# Editing a minibinder against a DUF6894 protein

The target is a DUF6894 domain-containing protein from Alphaproteobacteria.

Target sequence: MPHYHLNIYNGHGDTPDAEGRDFPDQAAAHEQAIAGIRSMLSEEALTGAIDLCGRIEIVADDGAIVAVVPFSDAVAIRSPHPPA

Starting binder sequence: NNLSEEEEKERRRIINAINIARMKVLMFKSEKGIDEKLKSQIELAIERIFSRLEKIGDKELFKRLTRLHEKFMKAIEEKNQ

Computed backbone of the complex, before any changes:
Amino acid sequence: MPHYHLNIYNGHGDTPDAEGRDFPDQAAAHEQAIAGIRSMLSEEALTGAIDLCGRIEIVADDGAIVAVVPFSDAVAIRSPHPPA
Amino acid sequence: NNLSEEEEKERRRIINAINIARMKVLMFKSEKGIDEKLKSQIELAIERIFSRLEKIGDKELFKRLTRLHEKFMKAIEEKNQ
Repeated sequence: MPHYHLNIYNGHGDTPDAEGRDFPDQAAAHEQAIAGIRSMLSEEALTGAIDLCGRIEIVADDGAIVAVVPFSDAVAIRSPHPPA
Repeated sequence: NNLSEEEEKERRRIINAINIARMKVLMFKSEKGIDEKLKSQIELAIERIFSRLEKIGDKELFKRLTRLHEKFMKAIEEKNQ
């Protein structure tokens, strides 16, 4: 089972996932990243803000970045205001 | 008494630590049975974050961590039934 670290980058924080986790495959790690982003954004929304400026990097033990998951990939936003 | 830029960066790091722990709790909940190693990692992470929050006194982050801790304890109870 591949071992991956799910590292959060949002421009002002640098808290790597030091332990990482074994996943069945890369798709499972990607699904976990999406679920994590949704959970983070829903907690932020309780204070009246959502910041989509960020990503999760899925990193193997050898330091290779195997995927990048932008926060915007986890949610769909519909604007109520059409372009002028 | 507004926070300095260094204090704001520290708050962002704590938020990210809470979010890492949140992802571990989600994984813990999704697995069948109790992964004792993951359980111990989550317990240690939550304890360390509480300790950091006591130093800065952020009520909103304290509430976020408390909610995460409650979700984790509930998941343990559900797995022990």

All structures and outcomes here are computed predictions, and real binding may differ.

## I to M at position 20

Methionine at binder position 20 is expected to enhance affinity. The isoleucine rests against target I8 and D17, and methionine keeps both while adding T15, probably because its unbranched chain reaches farther. This mutant becomes the running best, the base for further edits.

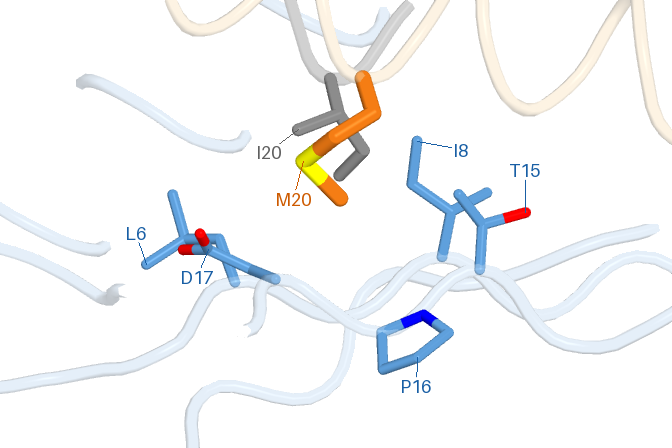
I to M at position 20 is shown with the old side chain gray, the new one orange, and target residues including I8, T15 and D17 blue. These views use one predicted model apiece and draw its polar contacts as dashes; the description keeps to bonds found in a majority of the models.

## R to H at position 13

Histidine here leaves predicted affinity about the same. Neither side chain holds a lasting contact with the target, which may explain the indifference. The running best keeps R13.

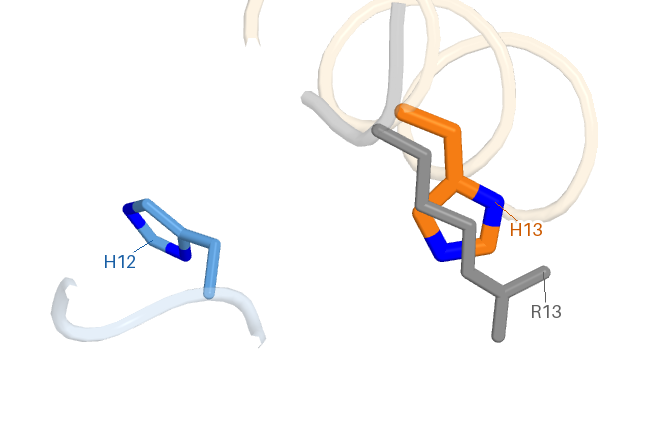
R to H at position 13 appears beside target H12.

## R to K at position 22

Lysine is expected to reduce affinity and is not kept. The binder's arginine lies against target S39, M40 and E43. Lysine hydrogen-bonds to the S39 backbone and forms a salt bridge with E43, but loses M40. Positive charge alone apparently cannot replace arginine's broader packing.

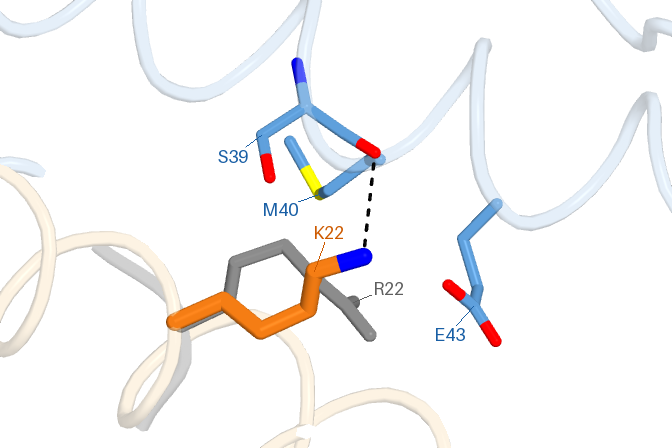
R to K at position 22 is drawn with target S39, M40 and E43.

## R to K at position 13, L to V at position 26, R to E at position 67

These edits make little difference to expected affinity, so the running best stands. Binder position 13 stays unengaged, and valine settles against target A35, which leucine only grazes. Position 67 loses its salt bridge to target E43, suggesting that this pair is dispensable in this combination.

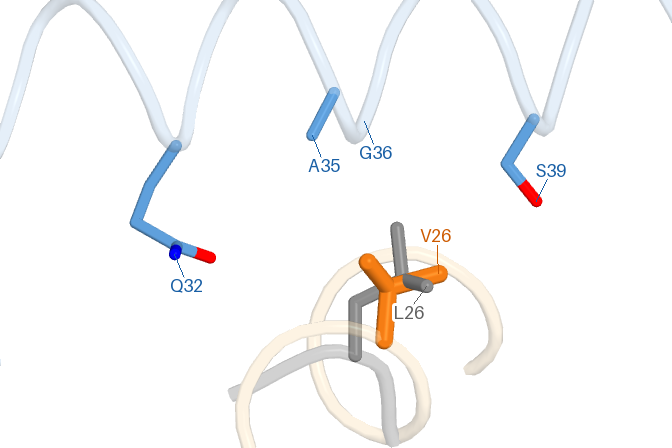
L to V at position 26 is shown with target Q32, A35, G36 and S39.

## N to H at position 16, R to S at position 22, R to F at position 67

This mutant is expected to reduce affinity sharply and is dropped. It replaces the asparagine that hydrogen-bonds to target N10, T15 and the G13 backbone, along with both arginines that meet target E43. The binder cannot be placed reliably, so the new contacts are unknown.

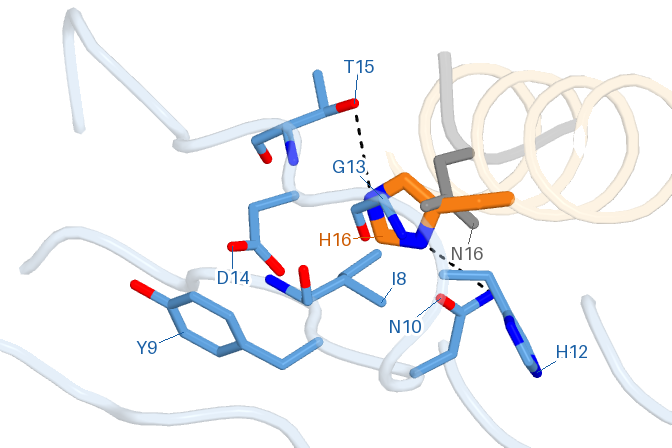
N to H at position 16 appears with target residues including N10, G13 and T15.

## M to F at position 20

Phenylalanine is expected to reduce affinity, and the binder retains M20. The ring keeps methionine's contacts with target I8, T15 and D17 and adds P16, while binder R64 gains a hydrogen bond to target T47. These contacts do not explain the loss, though a rigid ring may fit less comfortably.

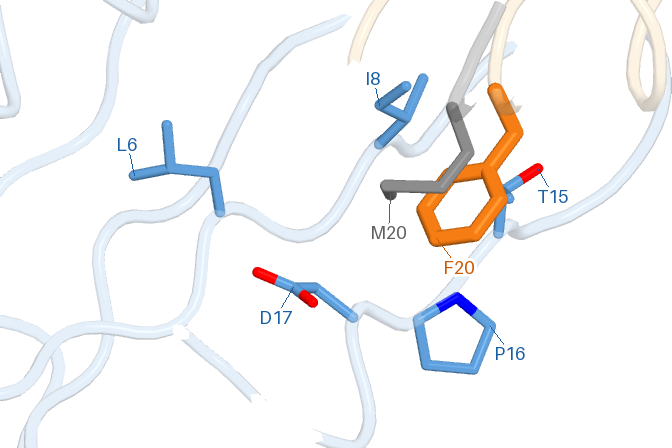
M to F at position 20 is drawn near target I8, T15, P16 and D17.

## M to L at position 20, R to Y at position 22, K to H at position 24

Reduced affinity is expected from this set, which is discarded. Leucine keeps only target T15, and tyrosine hydrogen-bonds to target E43 but leaves S39 and M40. Histidine trades lysine's salt bridges with target D17 and E19 for a hydrogen bond to D17. Any of these losses could outweigh the contact that binder L26 gains with target A35.

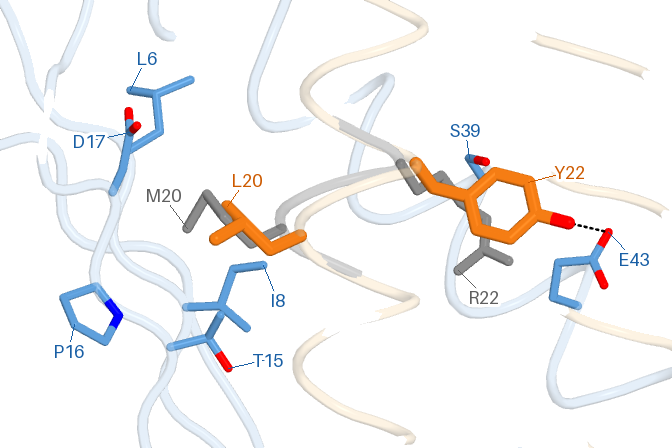
M to L at position 20 and R to Y at position 22 appear near target I8, T15, D17, S39 and E43.

## L to F at position 26

With phenylalanine here, affinity is expected to fall, so binder L26 stays. Leucine skims target Q32, A35, G36 and S39, whereas the ring presses against A35. The contacts give no clear cause, but room beside this target helix may be limited.

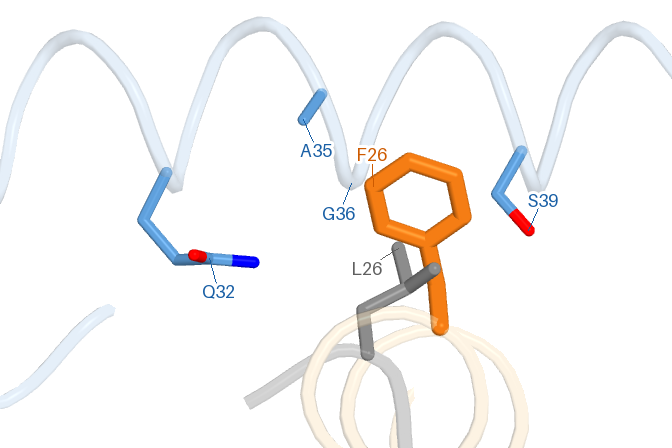
L to F at position 26 is shown with target Q32, A35, G36 and S39.

## R to Q at position 22, Q to F at position 41, R to E at position 67

These edits are expected to reduce affinity greatly, and none is kept. Binder Q22 hydrogen-bonds to target S39 but lacks arginine's contacts with M40 and E43. Binder F41 still touches target E19, while binder E67 loses the salt bridge to E43. Removing both arginines from that acidic target residue may be costly, although the phenylalanine could also contribute.

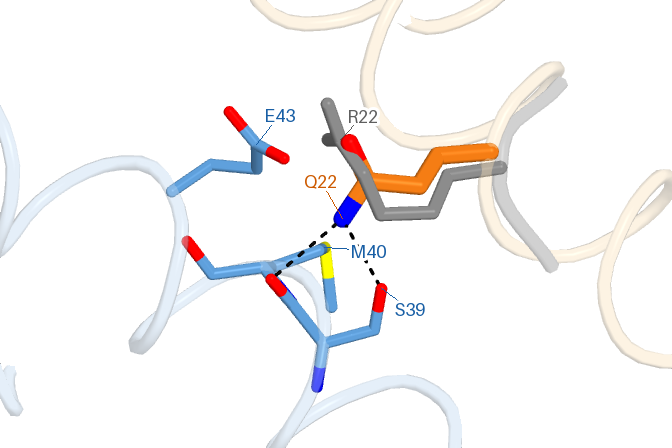
R to Q at position 22 appears with target S39, M40 and E43.

## R to Y at position 22

On its own, tyrosine is expected to reduce affinity and is set aside. It touches and hydrogen-bonds to target E43, and binder L26 gains contact with target A35. These seem insufficient to replace arginine's packing against target S39 and M40.

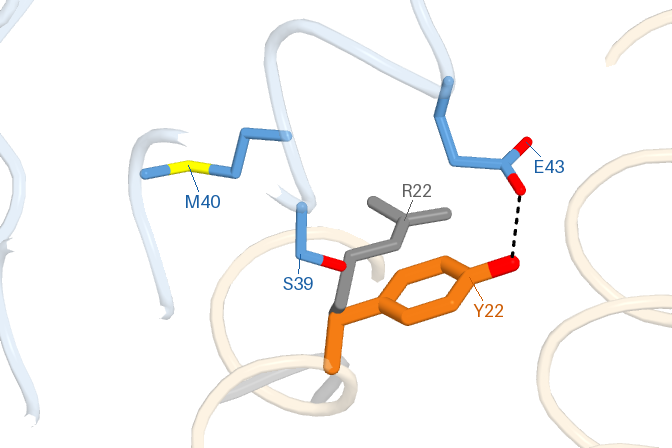
R to Y at position 22 is drawn with target S39, M40 and E43.

## M to I at position 20, K to G at position 24, L to E at position 26

The combination is expected to reduce affinity and is not adopted. Isoleucine touches only target T15, and glycine forfeits the salt bridges to target D17 and E19. Glycine also tends to destabilize helices. Glutamate's new hydrogen bond to target S39 apparently does not compensate.

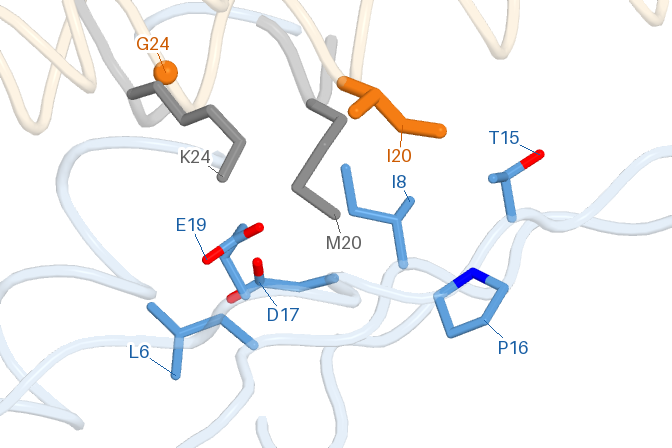
M to I at position 20 and K to G at position 24 appear near target I8, T15, D17 and E19.

## N to Y at position 19, M to R at position 27, R to K at position 67

Lower affinity is predicted for this mutant, leaving the running best unchanged. Tyrosine preserves the contact with target M40. Binder R27 stays against target R21 and forms a salt bridge with D17, but loses Q32. Binder K67 only brushes target E43, without the former salt bridge. The individual effects cannot be separated.

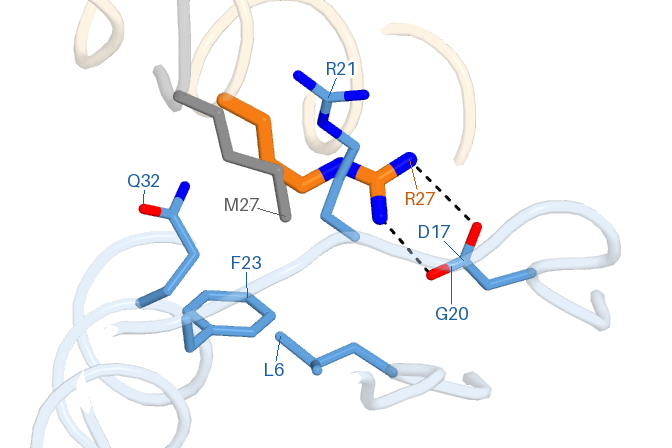
M to R at position 27 is shown near target D17, R21, F23 and Q32.

## K to D at position 24, E to K at position 60, R to Y at position 67

A large reduction in affinity is expected, and the edits are dropped. The original residues form salt bridges with target D17, E19 and E43 and touch T47. No dependable arrangement emerges for the mutant, but binder D24 could plausibly be repelled by the acidic target residues D17 and E19.

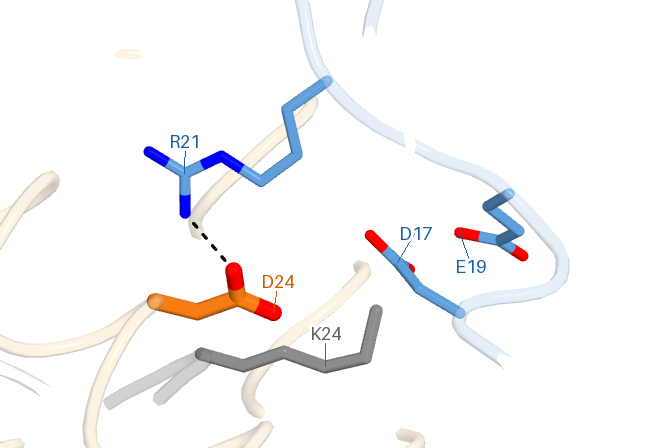
K to D at position 24 is drawn with target D17, E19 and R21.

## M to I at position 20, R to Q at position 22, L to N at position 26

Together these are expected to reduce affinity and are not carried forward. Isoleucine loses target D17, while glutamine hydrogen-bonds to target S39 but gives up M40 and E43. Asparagine, like leucine, makes only glancing contact. Thinner packing along the binder's first helix is a possible cause.

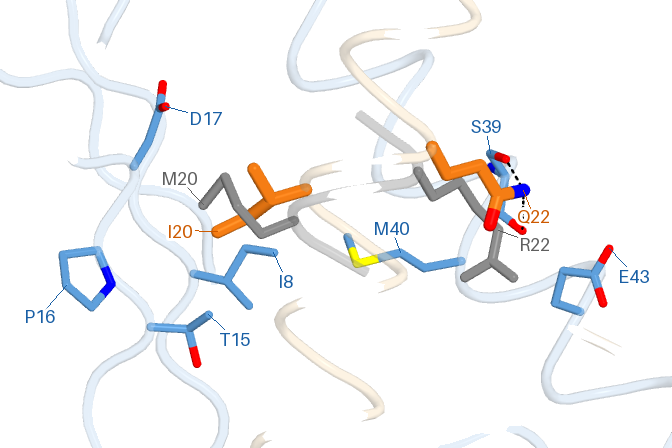
M to I at position 20 and R to Q at position 22 appear near target I8, T15, D17, S39 and E43.

## N to Y at position 16

Tyrosine is expected to reduce affinity, so binder N16 remains. The asparagine hydrogen-bonds to target N10, T15 and the G13 backbone. Tyrosine instead bonds to the backbones of target I8 and T15, and binder M20 loses contact with T15. The ring may disrupt a compact polar network and crowd its neighbor.

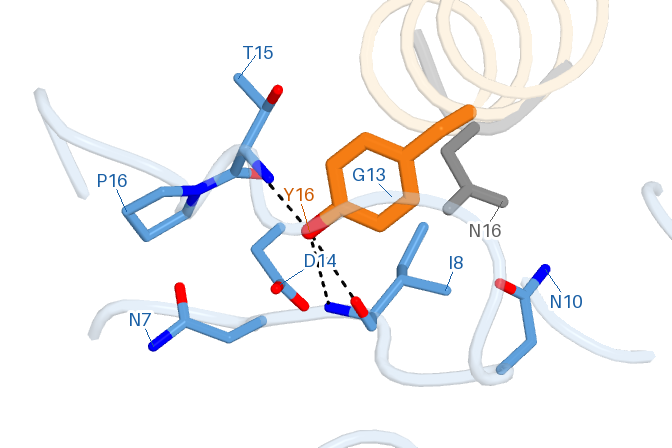
N to Y at position 16 is shown near target I8, N10, G13 and T15.

## E to A at position 60

Alanine has no appreciable effect on predicted affinity. It gives up glutamate's contact with target T47, which therefore seems to contribute little. The running best keeps E60.

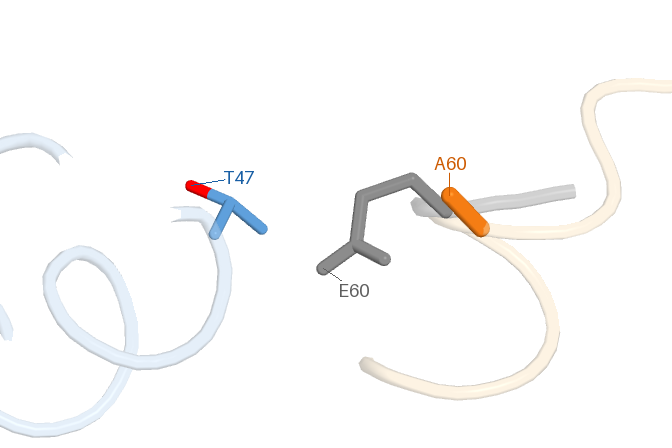
E to A at position 60 appears beside target T47.

## L to F at position 38

Phenylalanine in the binder's second helix is expected to enhance affinity greatly. Leucine hardly reaches target R21, whereas the ring packs against it. Aromatic faces suit arginine's flat, charged end, so a cation–π interaction may contribute. The edit joins M20 in the running best.

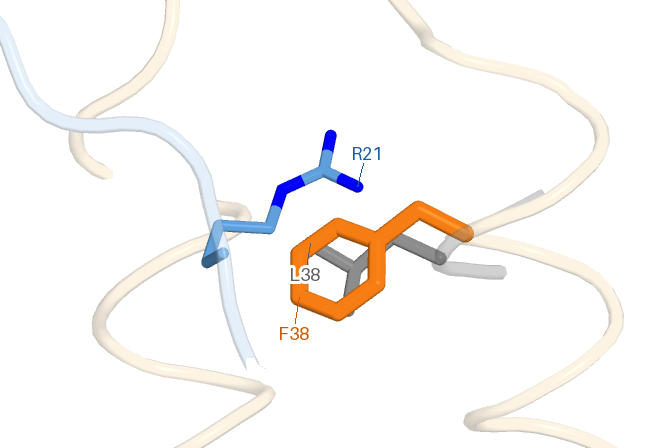
L to F at position 38 is drawn with target R21.

## M to Q at position 20, K to R at position 24, R to E at position 64

This set is expected to reduce affinity and is left behind. Binder Q20 and N16 gain hydrogen bonds to target T15, but position 20 loses target I8. Binder R24, though still positive, loses the salt bridges to target D17 and E19, and binder E64 brings a like charge close to target E43. Each edit could share in the loss.

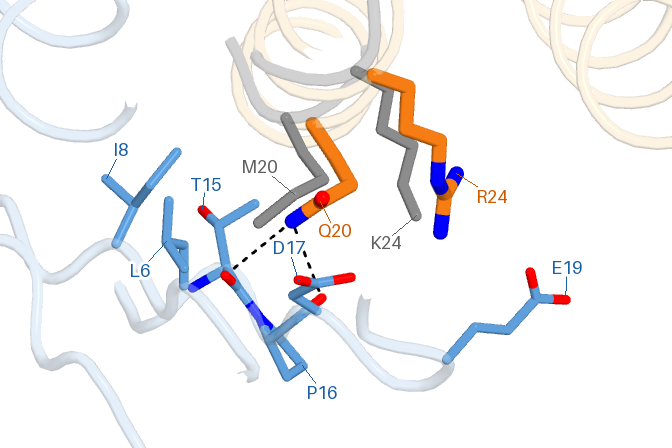
M to Q at position 20 and K to R at position 24 appear near target I8, T15, D17 and E19.

## E to A at position 6, N to D at position 19, R to M at position 22

These edits are expected to enhance affinity, and all enter the running best. Binder position 6 has no stable target contact either way, and aspartate meets target M40 as asparagine does. Methionine only grazes target S39, surrendering arginine's packing and its salt bridge to E43, while binder L26 gains contact with target A35. The contacts do not readily explain the gain, and no single edit can be credited.

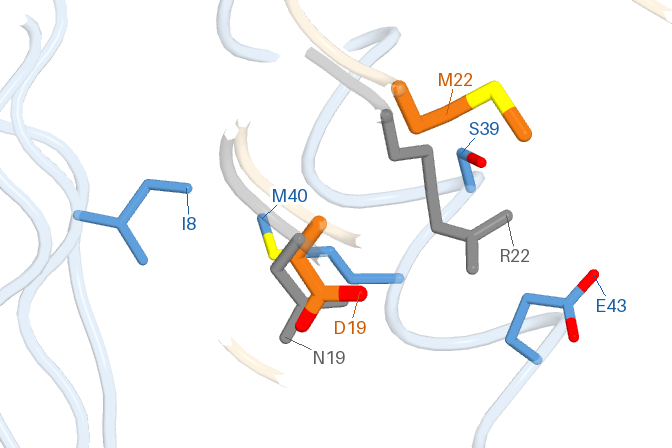
R to M at position 22 and N to D at position 19 appear with target I8, S39, M40 and E43.

## The overall best design

The best binder carries A6, D19, M20, M22 and F38. Together, its edits are expected to enhance affinity greatly over the start, and its interface is predicted with confidence.

Final sequence: NNLSEAEEKERRRIINAIDMAMMKVLMFKSEKGIDEKFKSQIELAIERIFSRLEKIGDKELFKRLTRLHEKFMKAIEEKNQ

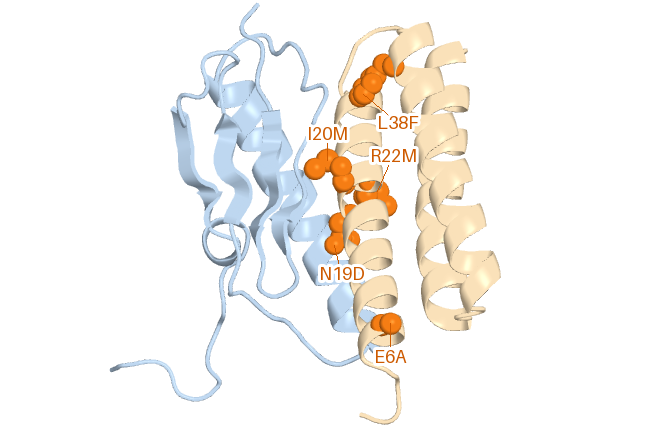
The final complex shows the target in pale blue and the binder in pale orange, with side chains that differ from the start as orange spheres.

## What this target wants from a binder

On the binder's first helix, the predictions favor a compact hydrogen-bonding N16 near target N10, a flexible, nonpolar M20 across target I8, T15 and D17, and K24 paired with target D17 and E19. Binder M23 and M27 supply further packing, although M23 is never edited and positions 24 and 27 change only in combinations. Against target R21, an aromatic residue at binder position 38 is strongly favored, alongside untested salt bridges from binder E31 and D35.

Binder positions 13 and 60 tolerate the edits tried. Binder R67 pairs with target E43 but appears dispensable in one combination. At binder position 22, arginine is favored over lysine or tyrosine, yet methionine fares well together with A6 and D19, so positive charge is not essential there.

The predictions argue against aromatic rings at binder positions 16, 20, 22 and 26. Less certainly, because the evidence comes from combined edits, they also disfavor replacing binder K24 or placing acidic side chains next to target D17, E19 or E43.